Client: What is the target, and where does the binder sit?

Consultant: It is an NTP transferase domain-containing protein from Pseudomonadota. The site combines an exposed strand edge, a neighbouring helix and several arginines.

Client: Here is the target: MQPVENAVIAAAGLGSRLGLGHPKCMLELGGITLLTRMIRMLELHVSRIHVVIGYREDLIIDYCARYHPQVVLVRNPEFRITNTAQSFALGARYLRGKCVFLDGDLVINPDSFGAFLDQAARPEILVGLCQPNTENAVFVNTEESAQGLIVTGFTRENRTLCEWANVFTGPSTVMNSAENYVFEHLAKLLPLSGHMLELAEIDTSADMRSAESFVLKHGL

And the starting 68-residue minibinder: MSEEDKVYLTVIIIDGKQTRILADSKEEYERIKKLSEEEKKKLGEELIKGDGINIEEISVEAEVEVTE

Here is the predicted structure of the unmutated complex.
Amino acid sequence: MQPVENAVIAAAGLGSRLGLGHPKCMLELGGITLLTRMIRMLELHVSRIHVVIGYREDLIIDYCARYHPQVVLVRNPEFRITNTAQSFALGARYLRGKCVFLDGDLVINPDSFGAFLDQAARPEILVGLCQPNTENAVFVNTEESAQGLIVTGFTRENRTLCEWANVFTGPSTVMNSAENYVFEHLAKLLPLSGHMLELAEIDTSADMRSAESFVLKHGL
Amino acid sequence: MSEEDKVYLTVIIIDGKQTRILADSKEEYERIKKLSEEEKKKLGEELIKGDGINIEEISVEAEVEVTE
């Protein structure tokens, strides 16, 4: 059993090619930023939180100095030409022990997250799964086993019962050799344990309304 | 990690509060440590551009990672 000790949040990406002018993690639901919601949730479970920043990093630097001085910021100066896997690798530098890796544009039911991290202590890598809820999803093939769900494939071609949640746990070094997207790198390591999460992802204006409903439904 | 399991940080003080940025490497930590006050000021101005943000201090830390 190896409990998750660290978190790495990927928040370096462009917030929008137009429109926002700030990182998506600075969007607010109910007057609270996505970043603060995630940090508060993580603080219940892990001892060290790294937030990988890039686009408009000045805003996140100032924000965390004021409200979350306990997190460690990790700069990705190549954020315009790199993807989330590189941000995770940069964010996990110097960390020892198991990490949870998350995109910064998620709102996660804290009880669901706690259950996910409890399960993550068993396998070396645990893949986060969720109900299909996006138009451009990466779907996941699964099989049931005595030890829970087993991930056997990722696909954009066919809808399945599970979507890749953009959350996983693993060794701090897991993304060091990644060449492309996170799920493509995880695909090279299959089969892997999987576990369901309850969450909302924010990519569009419509997602904001869905996320507001998610927050109300779960009393977040 | 054999070198005392250290995490190397740049520490920035804004309005009396700190934020911590992971150093790119131990070598960058050591380079920043040797900068003059004027050079540190320039570094801060390059790092942060924003309304109402006033960098008061830049320093470096090496923290021992607690694994328990």
């Amino acid at each position: 059993m190896q409990p998750v000790e660290n978190a790495v949040i990927a928040a370096a990406g462009l917030g929008s090619r137009l429109g926002l002018g700030h990182p998506k993690c600075m969007l607010e639901l109910g007057g609270i930023t996505l970043l603060t919601r995630m940090i508060r949730m993580l603080e219940l479970h892990v001892s060290r939180i790294h937030v990988v920043i890039g686009y408009r990093e000045d805003l996140i630097i100032d924000y965390c100095a004021r409200y979350h001085p306990q997190v460690v910021l990790v700069r990705n100066p190549e954020f315009r030409i790199t993807n989330t896997a590189q941000s995770f690798a940069l964010g996990a530098r110097y960390l020892r022990g198991k990490c949870v890796f998350l995109d910064g544009d998620l709102v996660i039911n804290p009880d669901s997250f706690g259950a996910f991290l409890d399960q993550a202590a068993r396998p070396e890598i645990l893949v986060g799964l969720c109900q299909p809820n996006t138009e451009n999803a990466v779907f996941v093939n699964t099989e049931e086993s005595a030890q829970g769900l087993i991930v056997t494939g990722f696909t954009r071609e066919n809808r399945t019962l599970c979507e890749w949640a953009n959350v996983f746990t693993g060794p701090s070094t897991v993304m060091n050799s990644a060449e492309n997207y996170v799920f493509e790198h995880l695909a090279k390591l299959l089969p892997l344990s999987g576990h369901m999460l309850e969450l909302a992802e924010i990519d569009t204006s419509a997602d904001m309304r869905s996320a507001e409903s998610f927050v109300l439904k779960h009393g977040l | 990690m054999s070198e005392e399991d250290k995490v190397y940080l740049t520490v920035i003080i804004i309005d009396g509060k700190q934020t911590r940025i992971l150093a790119d490497s131990k070598e960058e930590y050591e380079r920043i440590k040797k900068l003059s006050e004027e050079e540190k000021k320039k570094l801060g101005e390059e790092l942060i551009k924003g309304d109402g943000i006033n960098i008061e201090e830049i320093s470096v830390e090496a923290e021992v990672e607690v694994t328990e």

Consultant: All structures and binding effects here are computed, not measured. Binder Arg20 and Leu22, on its second strand, pair backbones with target Leu73, while binder Asp5 and Asp15 form salt bridges with target Arg96 and Arg66.

Client: Does mutating binder arginine 20 to glycine reduce binding?

Consultant: Yes, predicted binding drops. Arg20 pairs with target Leu73 despite lying near the like-charged target Arg48; the mutant has no reliable placement. Glycine's flexibility may loosen the pairing strand.

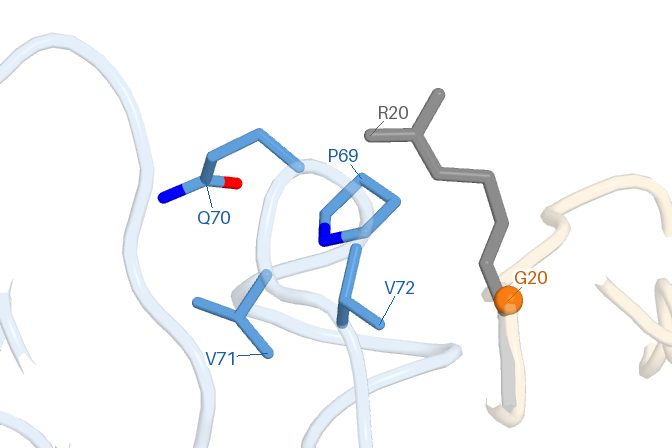
Arginine 20 to glycine, with the old side chain gray, the new residue orange and target Pro69 to Val72 blue. The close-ups each come from a single predicted structure, whose polar contacts are dashed; only those that persist from model to model count as bonds in the text.

Client: What happens with glutamine 18 to isoleucine, isoleucine 21 to valine and aspartate 24 to proline?

Consultant: Modelled binding gets weaker. Originally, Gln18 grazes target Ala65, Ile21 rests against target Ile61, Leu73 and Arg75, and the Asp24 backbone hydrogen-bonds to target Arg93. The mutant cannot be placed confidently, and no single mutation can be blamed.

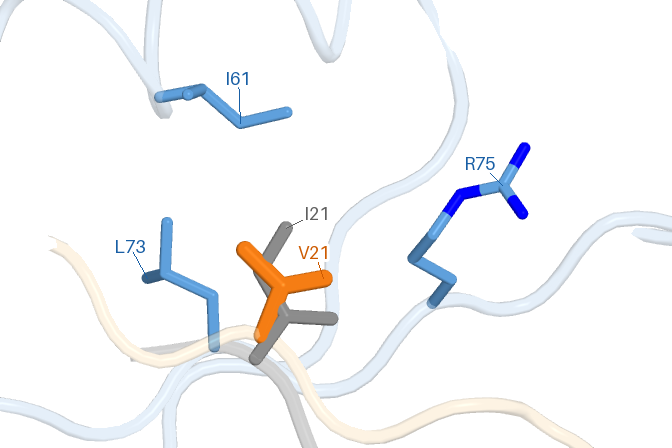
Isoleucine 21 to valine, with target Ile61, Leu73 and Arg75.

Client: Determine whether binding rises after changing valine 64 to isoleucine.

Consultant: No, the prediction stays about flat. This third-strand position goes from no steady contact to brushing target Arg48, so the extra methyl group seems to add little. The starting design remains the current lead.

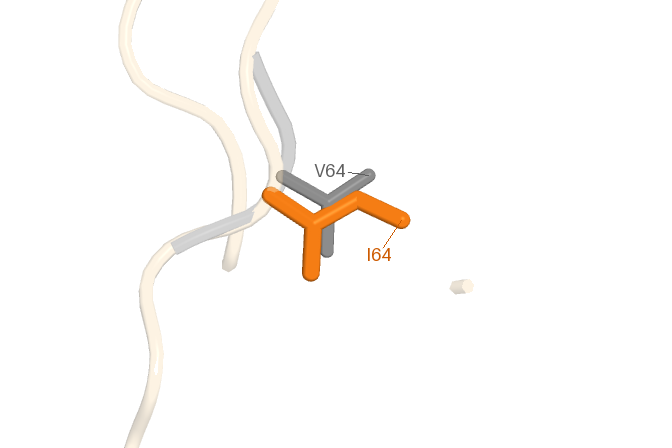
Valine 64 to isoleucine, with no target residue close enough to draw.

Client: Tell me if arginine 20 to isoleucine compromises binding.

Consultant: Yes, predicted binding is badly compromised, with no dependable pose to preserve the pairing with target Leu73. Isoleucine usually suits strands, so flexibility alone cannot explain both substitutions; the arginine side chain itself may matter.

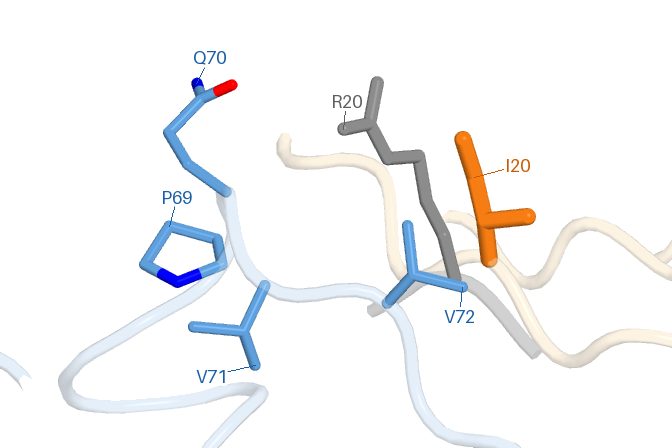
Arginine 20 to isoleucine, with target Pro69 to Val72.

Client: Is threonine 19 to arginine, with leucine 47 to glutamate and isoleucine 53 to lysine, an improvement?

Consultant: No, a large predicted regression. Thr19 and Ile53 lie against Ala65 and Asp62 of the target helix, and Leu47 skims its Ile61. The mutant's placement is uncertain, perhaps because three new charges fit poorly into this packing.

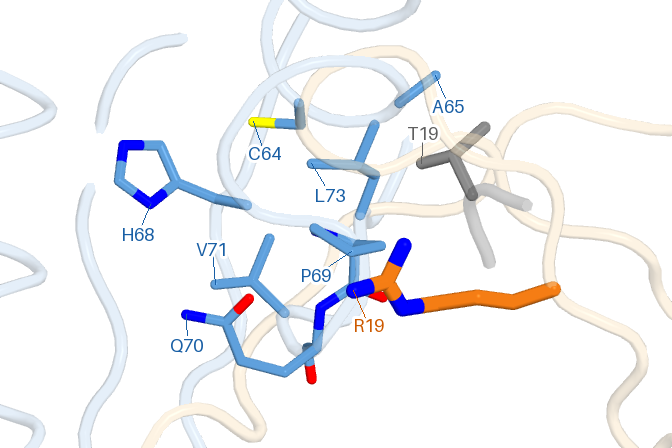
Threonine 19 to arginine, laid onto the earlier pose, with target Cys64, Ala65 and Leu73.

Client: Would leucine 22 to methionine, aspartate 24 to glutamate and glutamate 65 to methionine mature affinity?

Consultant: Yes, predicted affinity rises greatly, and this becomes the current lead. Met22 keeps leucine's pairing with target Leu73 and packing against Val74, Arg93 and Tyr94. Loop residue 24 trades a backbone bond to target Arg93 for a salt bridge with Arg75, plausibly through glutamate's longer reach. Residue 65 leaves target Arg96 and grazes Arg48. Elsewhere, binder Glu4 gains a backbone bond to target Arg96, and binder Ile12 and Ile14 meet target Ile61. The gain belongs to the three mutations together.

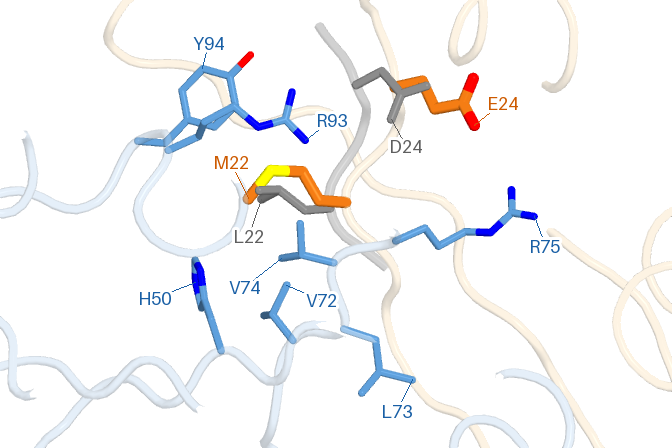
Leucine 22 to methionine and aspartate 24 to glutamate, with target Val74, Arg75, Arg93 and Tyr94.

Client: Do isoleucine 55 to leucine, methionine 65 to glutamate and threonine 67 to valine reduce binding?

Consultant: Yes, computed binding declines. Residue 55 loses its light touch on target Asp62 and Arg66, while Val67 brushes target Tyr94 and Arg96. Glu65 gains a salt bridge with target Arg48, but binder Glu4 loses its bond and binder Ile14 its packing against target Ile61 and Asp62, which may outweigh it.

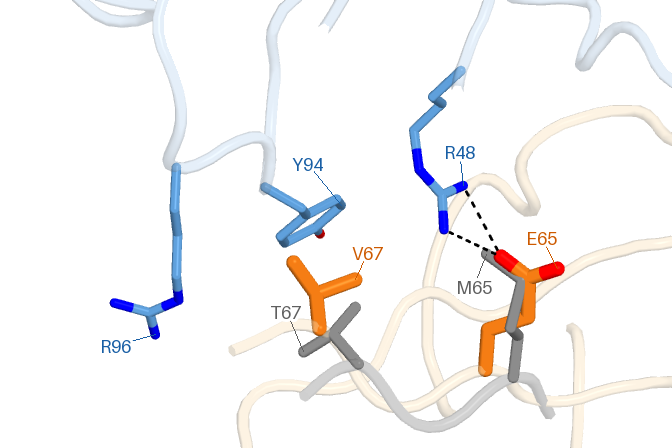
Threonine 67 to valine and methionine 65 to glutamate, with target Arg48, Tyr94 and Arg96.

Client: What happens if we go with isoleucine 53 to valine?

Consultant: Binding is expected to weaken. This loop isoleucine covers target Asp58, Leu59 and Asp62, whereas valine reaches only Asp62, suggesting that the extra carbon matters. Binder Glu4 also loses its bond.

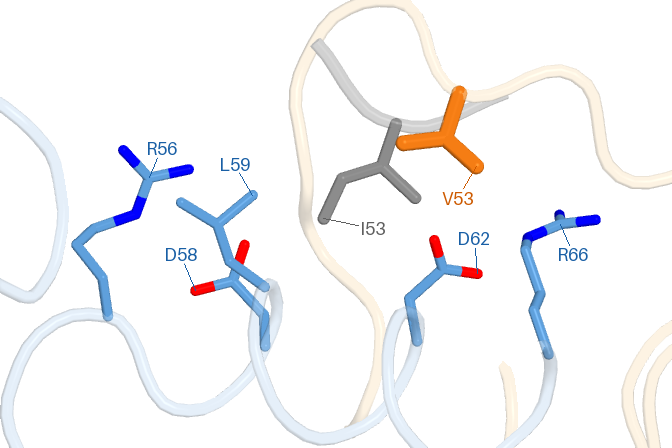
Isoleucine 53 to valine, with target Asp58, Leu59 and Asp62.

Client: Determine whether binding rises with aspartate 5 to asparagine, arginine 20 to phenylalanine and lysine 49 to glutamate.

Consultant: No, it is predicted to fall. Residue 5's salt bridge with target Arg96 becomes a hydrogen bond. Phe20 keeps the strand pairing and leans on target Val72, but lacks the bond that arginine makes to the target Gln70 backbone in the current lead. Residue 49 still grazes target Asp58. Either altered polar contact could contribute.

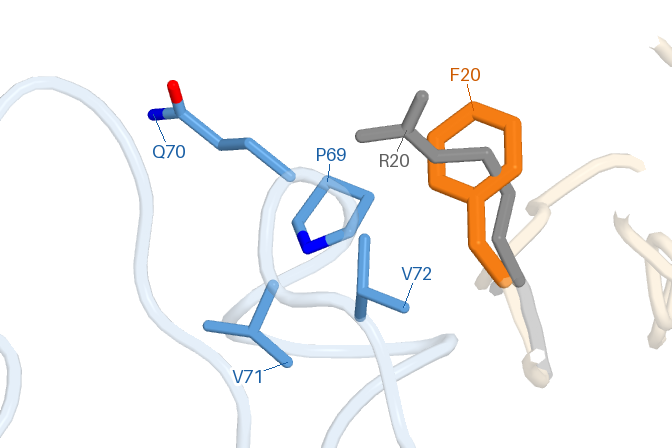
Arginine 20 to phenylalanine, with target Gln70 and Val72.

Client: Tell me if asparagine 54 to glutamine compromises binding.

Consultant: Yes, modelled binding suffers. The loop residue loses only a faint contact with target Arg66, so the cause may be indirect. Binder Ile12 and Ile14 leave target Ile61 and binder Glu4 loses its bond, despite new contacts such as binder Leu9 against target Val72.

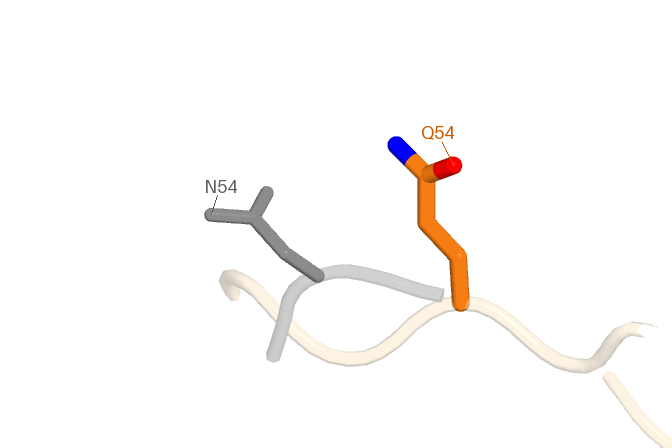
Asparagine 54 to glutamine, the old binder laid onto the new pose, with no target residue near enough to draw.

Client: Does methionine 22 to valine represent an improvement?

Consultant: Yes, a predicted improvement, making this the current lead. Val22 retains the pairing with target Leu73 and packing against Val74 and Tyr94, but drops Arg93. The contacts don't explain the gain; valine's preference for strands might.

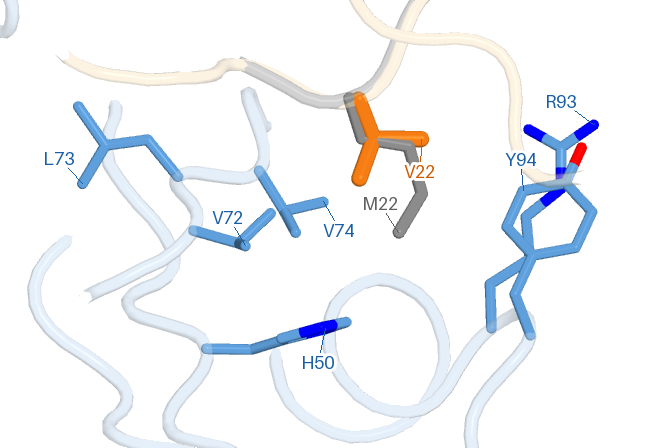
Methionine 22 to valine, with target Leu73, Val74 and Tyr94.

Client: Would methionine 65 to glutamate alone mature affinity?

Consultant: No, it sharply erodes predicted affinity. Met65, on the third strand, has no steady target contact, yet the mutant lacks a convincing pose. The contacts offer no explanation, especially as earlier designs dock with glutamate here.

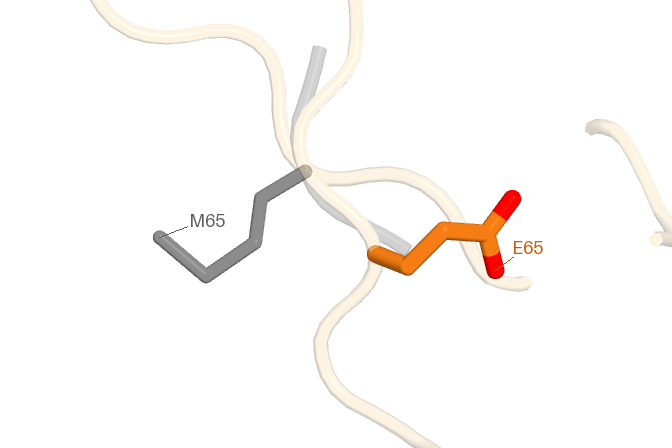
Methionine 65 to glutamate, laid onto the earlier pose, with no target residue near enough to draw.

Client: Does aspartate 5 to glutamine reduce binding?

Consultant: No, predicted binding holds. The loop residue exchanges its salt bridge with target Arg96 for packing against Tyr94, which may compensate. The current lead keeps aspartate.

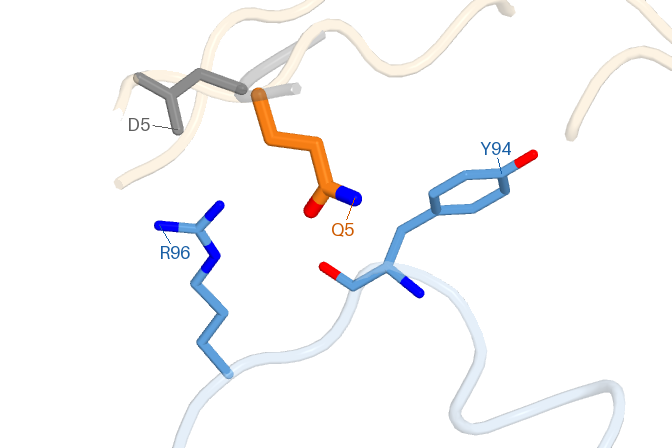
Aspartate 5 to glutamine, with target Tyr94 and Arg96.

Client: What happens with glycine 50 to lysine, serine 59 to proline and threonine 67 to serine?

Consultant: Computed binding gets much weaker. Beforehand, the Gly50 backbone bonds to target Asp58, Ser59 makes no steady contact, and Thr67 skims target Tyr94 and Arg96. Afterwards, no pose is trustworthy. Losing glycine could strain the loop, or proline could disrupt the third strand.

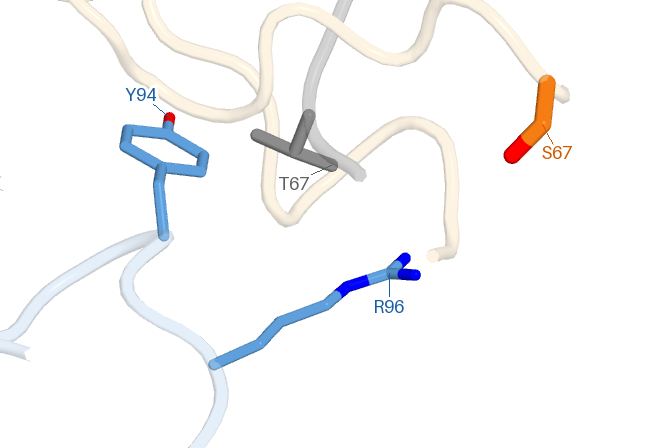
Threonine 67 to serine, laid onto the earlier pose, with target Tyr94 and Arg96.

Client: Determine whether binding rises with threonine 67 to isoleucine.

Consultant: No, it stays roughly level in the prediction. A glancing contact becomes packing against target Arg96, apparently worth little so near the binder's end. Threonine stays.

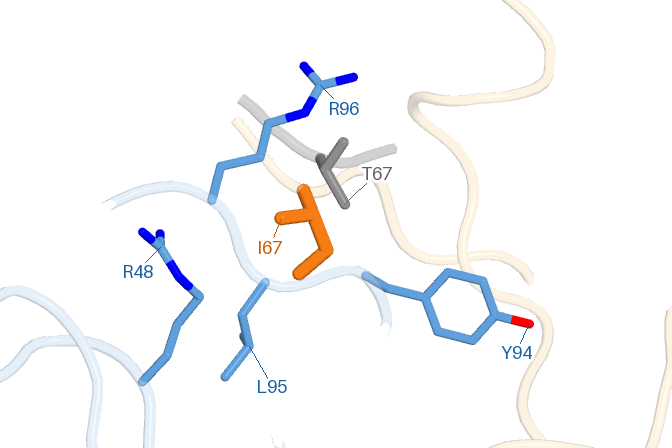
Threonine 67 to isoleucine, with target Tyr94 and Arg96.

Client: Tell me if glutamate 24 to serine compromises binding.

Consultant: Yes, predicted binding is severely compromised. The salt bridge with target Arg75 disappears, serine finds no lasting contact, and the binder sits differently. That charge pair probably anchors the pose.

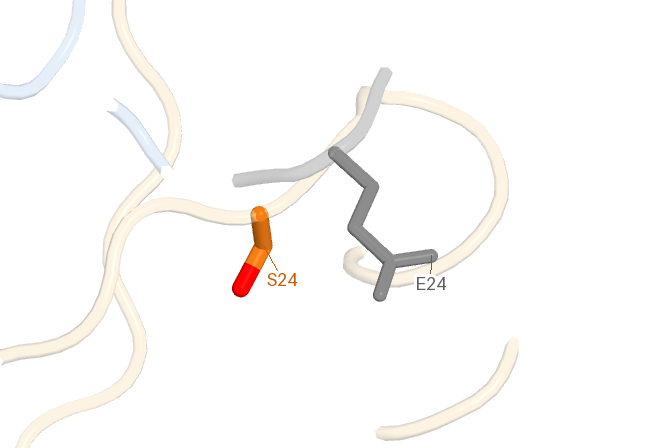
Glutamate 24 to serine, the old binder laid onto the new pose, with no target residue near enough to draw.

Client: Which design is best overall?

Consultant: The one carrying leucine 22 to valine, aspartate 24 to glutamate and glutamate 65 to methionine. It has a confidently modelled interface and far better predicted binding than the start: MSEEDKVYLTVIIIDGKQTRIVAESKEEYERIKKLSEEEKKKLGEELIKGDGINIEEISVEAEVMVTE

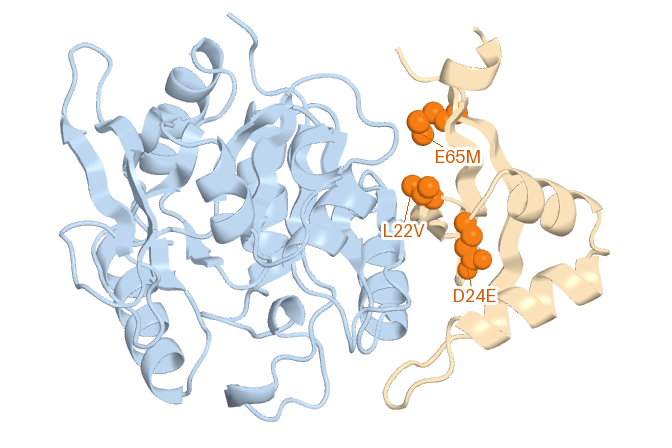
The final complex, target pale blue and binder pale orange, with side chains that differ from the start as orange spheres.

Client: What does this target want from a binder?

Consultant: The predictions favor a strand pairing with target Leu73 through binder positions 20 and 22, with arginine at 20 and a compact hydrophobic valine at 22. They favor glutamate at binder 24 to reach target Arg75, and methionine over glutamate at binder 65. Binder isoleucines 12, 14, 21 and 48 surround target Ile61, while binder Ile53 covers more of that helix than valine does. Binder positions 5, 64 and 67 tolerate the single substitutions tried. The predictions discourage replacing binder Arg20, swapping Glu24 for serine or lengthening Asn54, and, less certainly because those mutations come in groups, adding prolines or placing new charges against the target helix.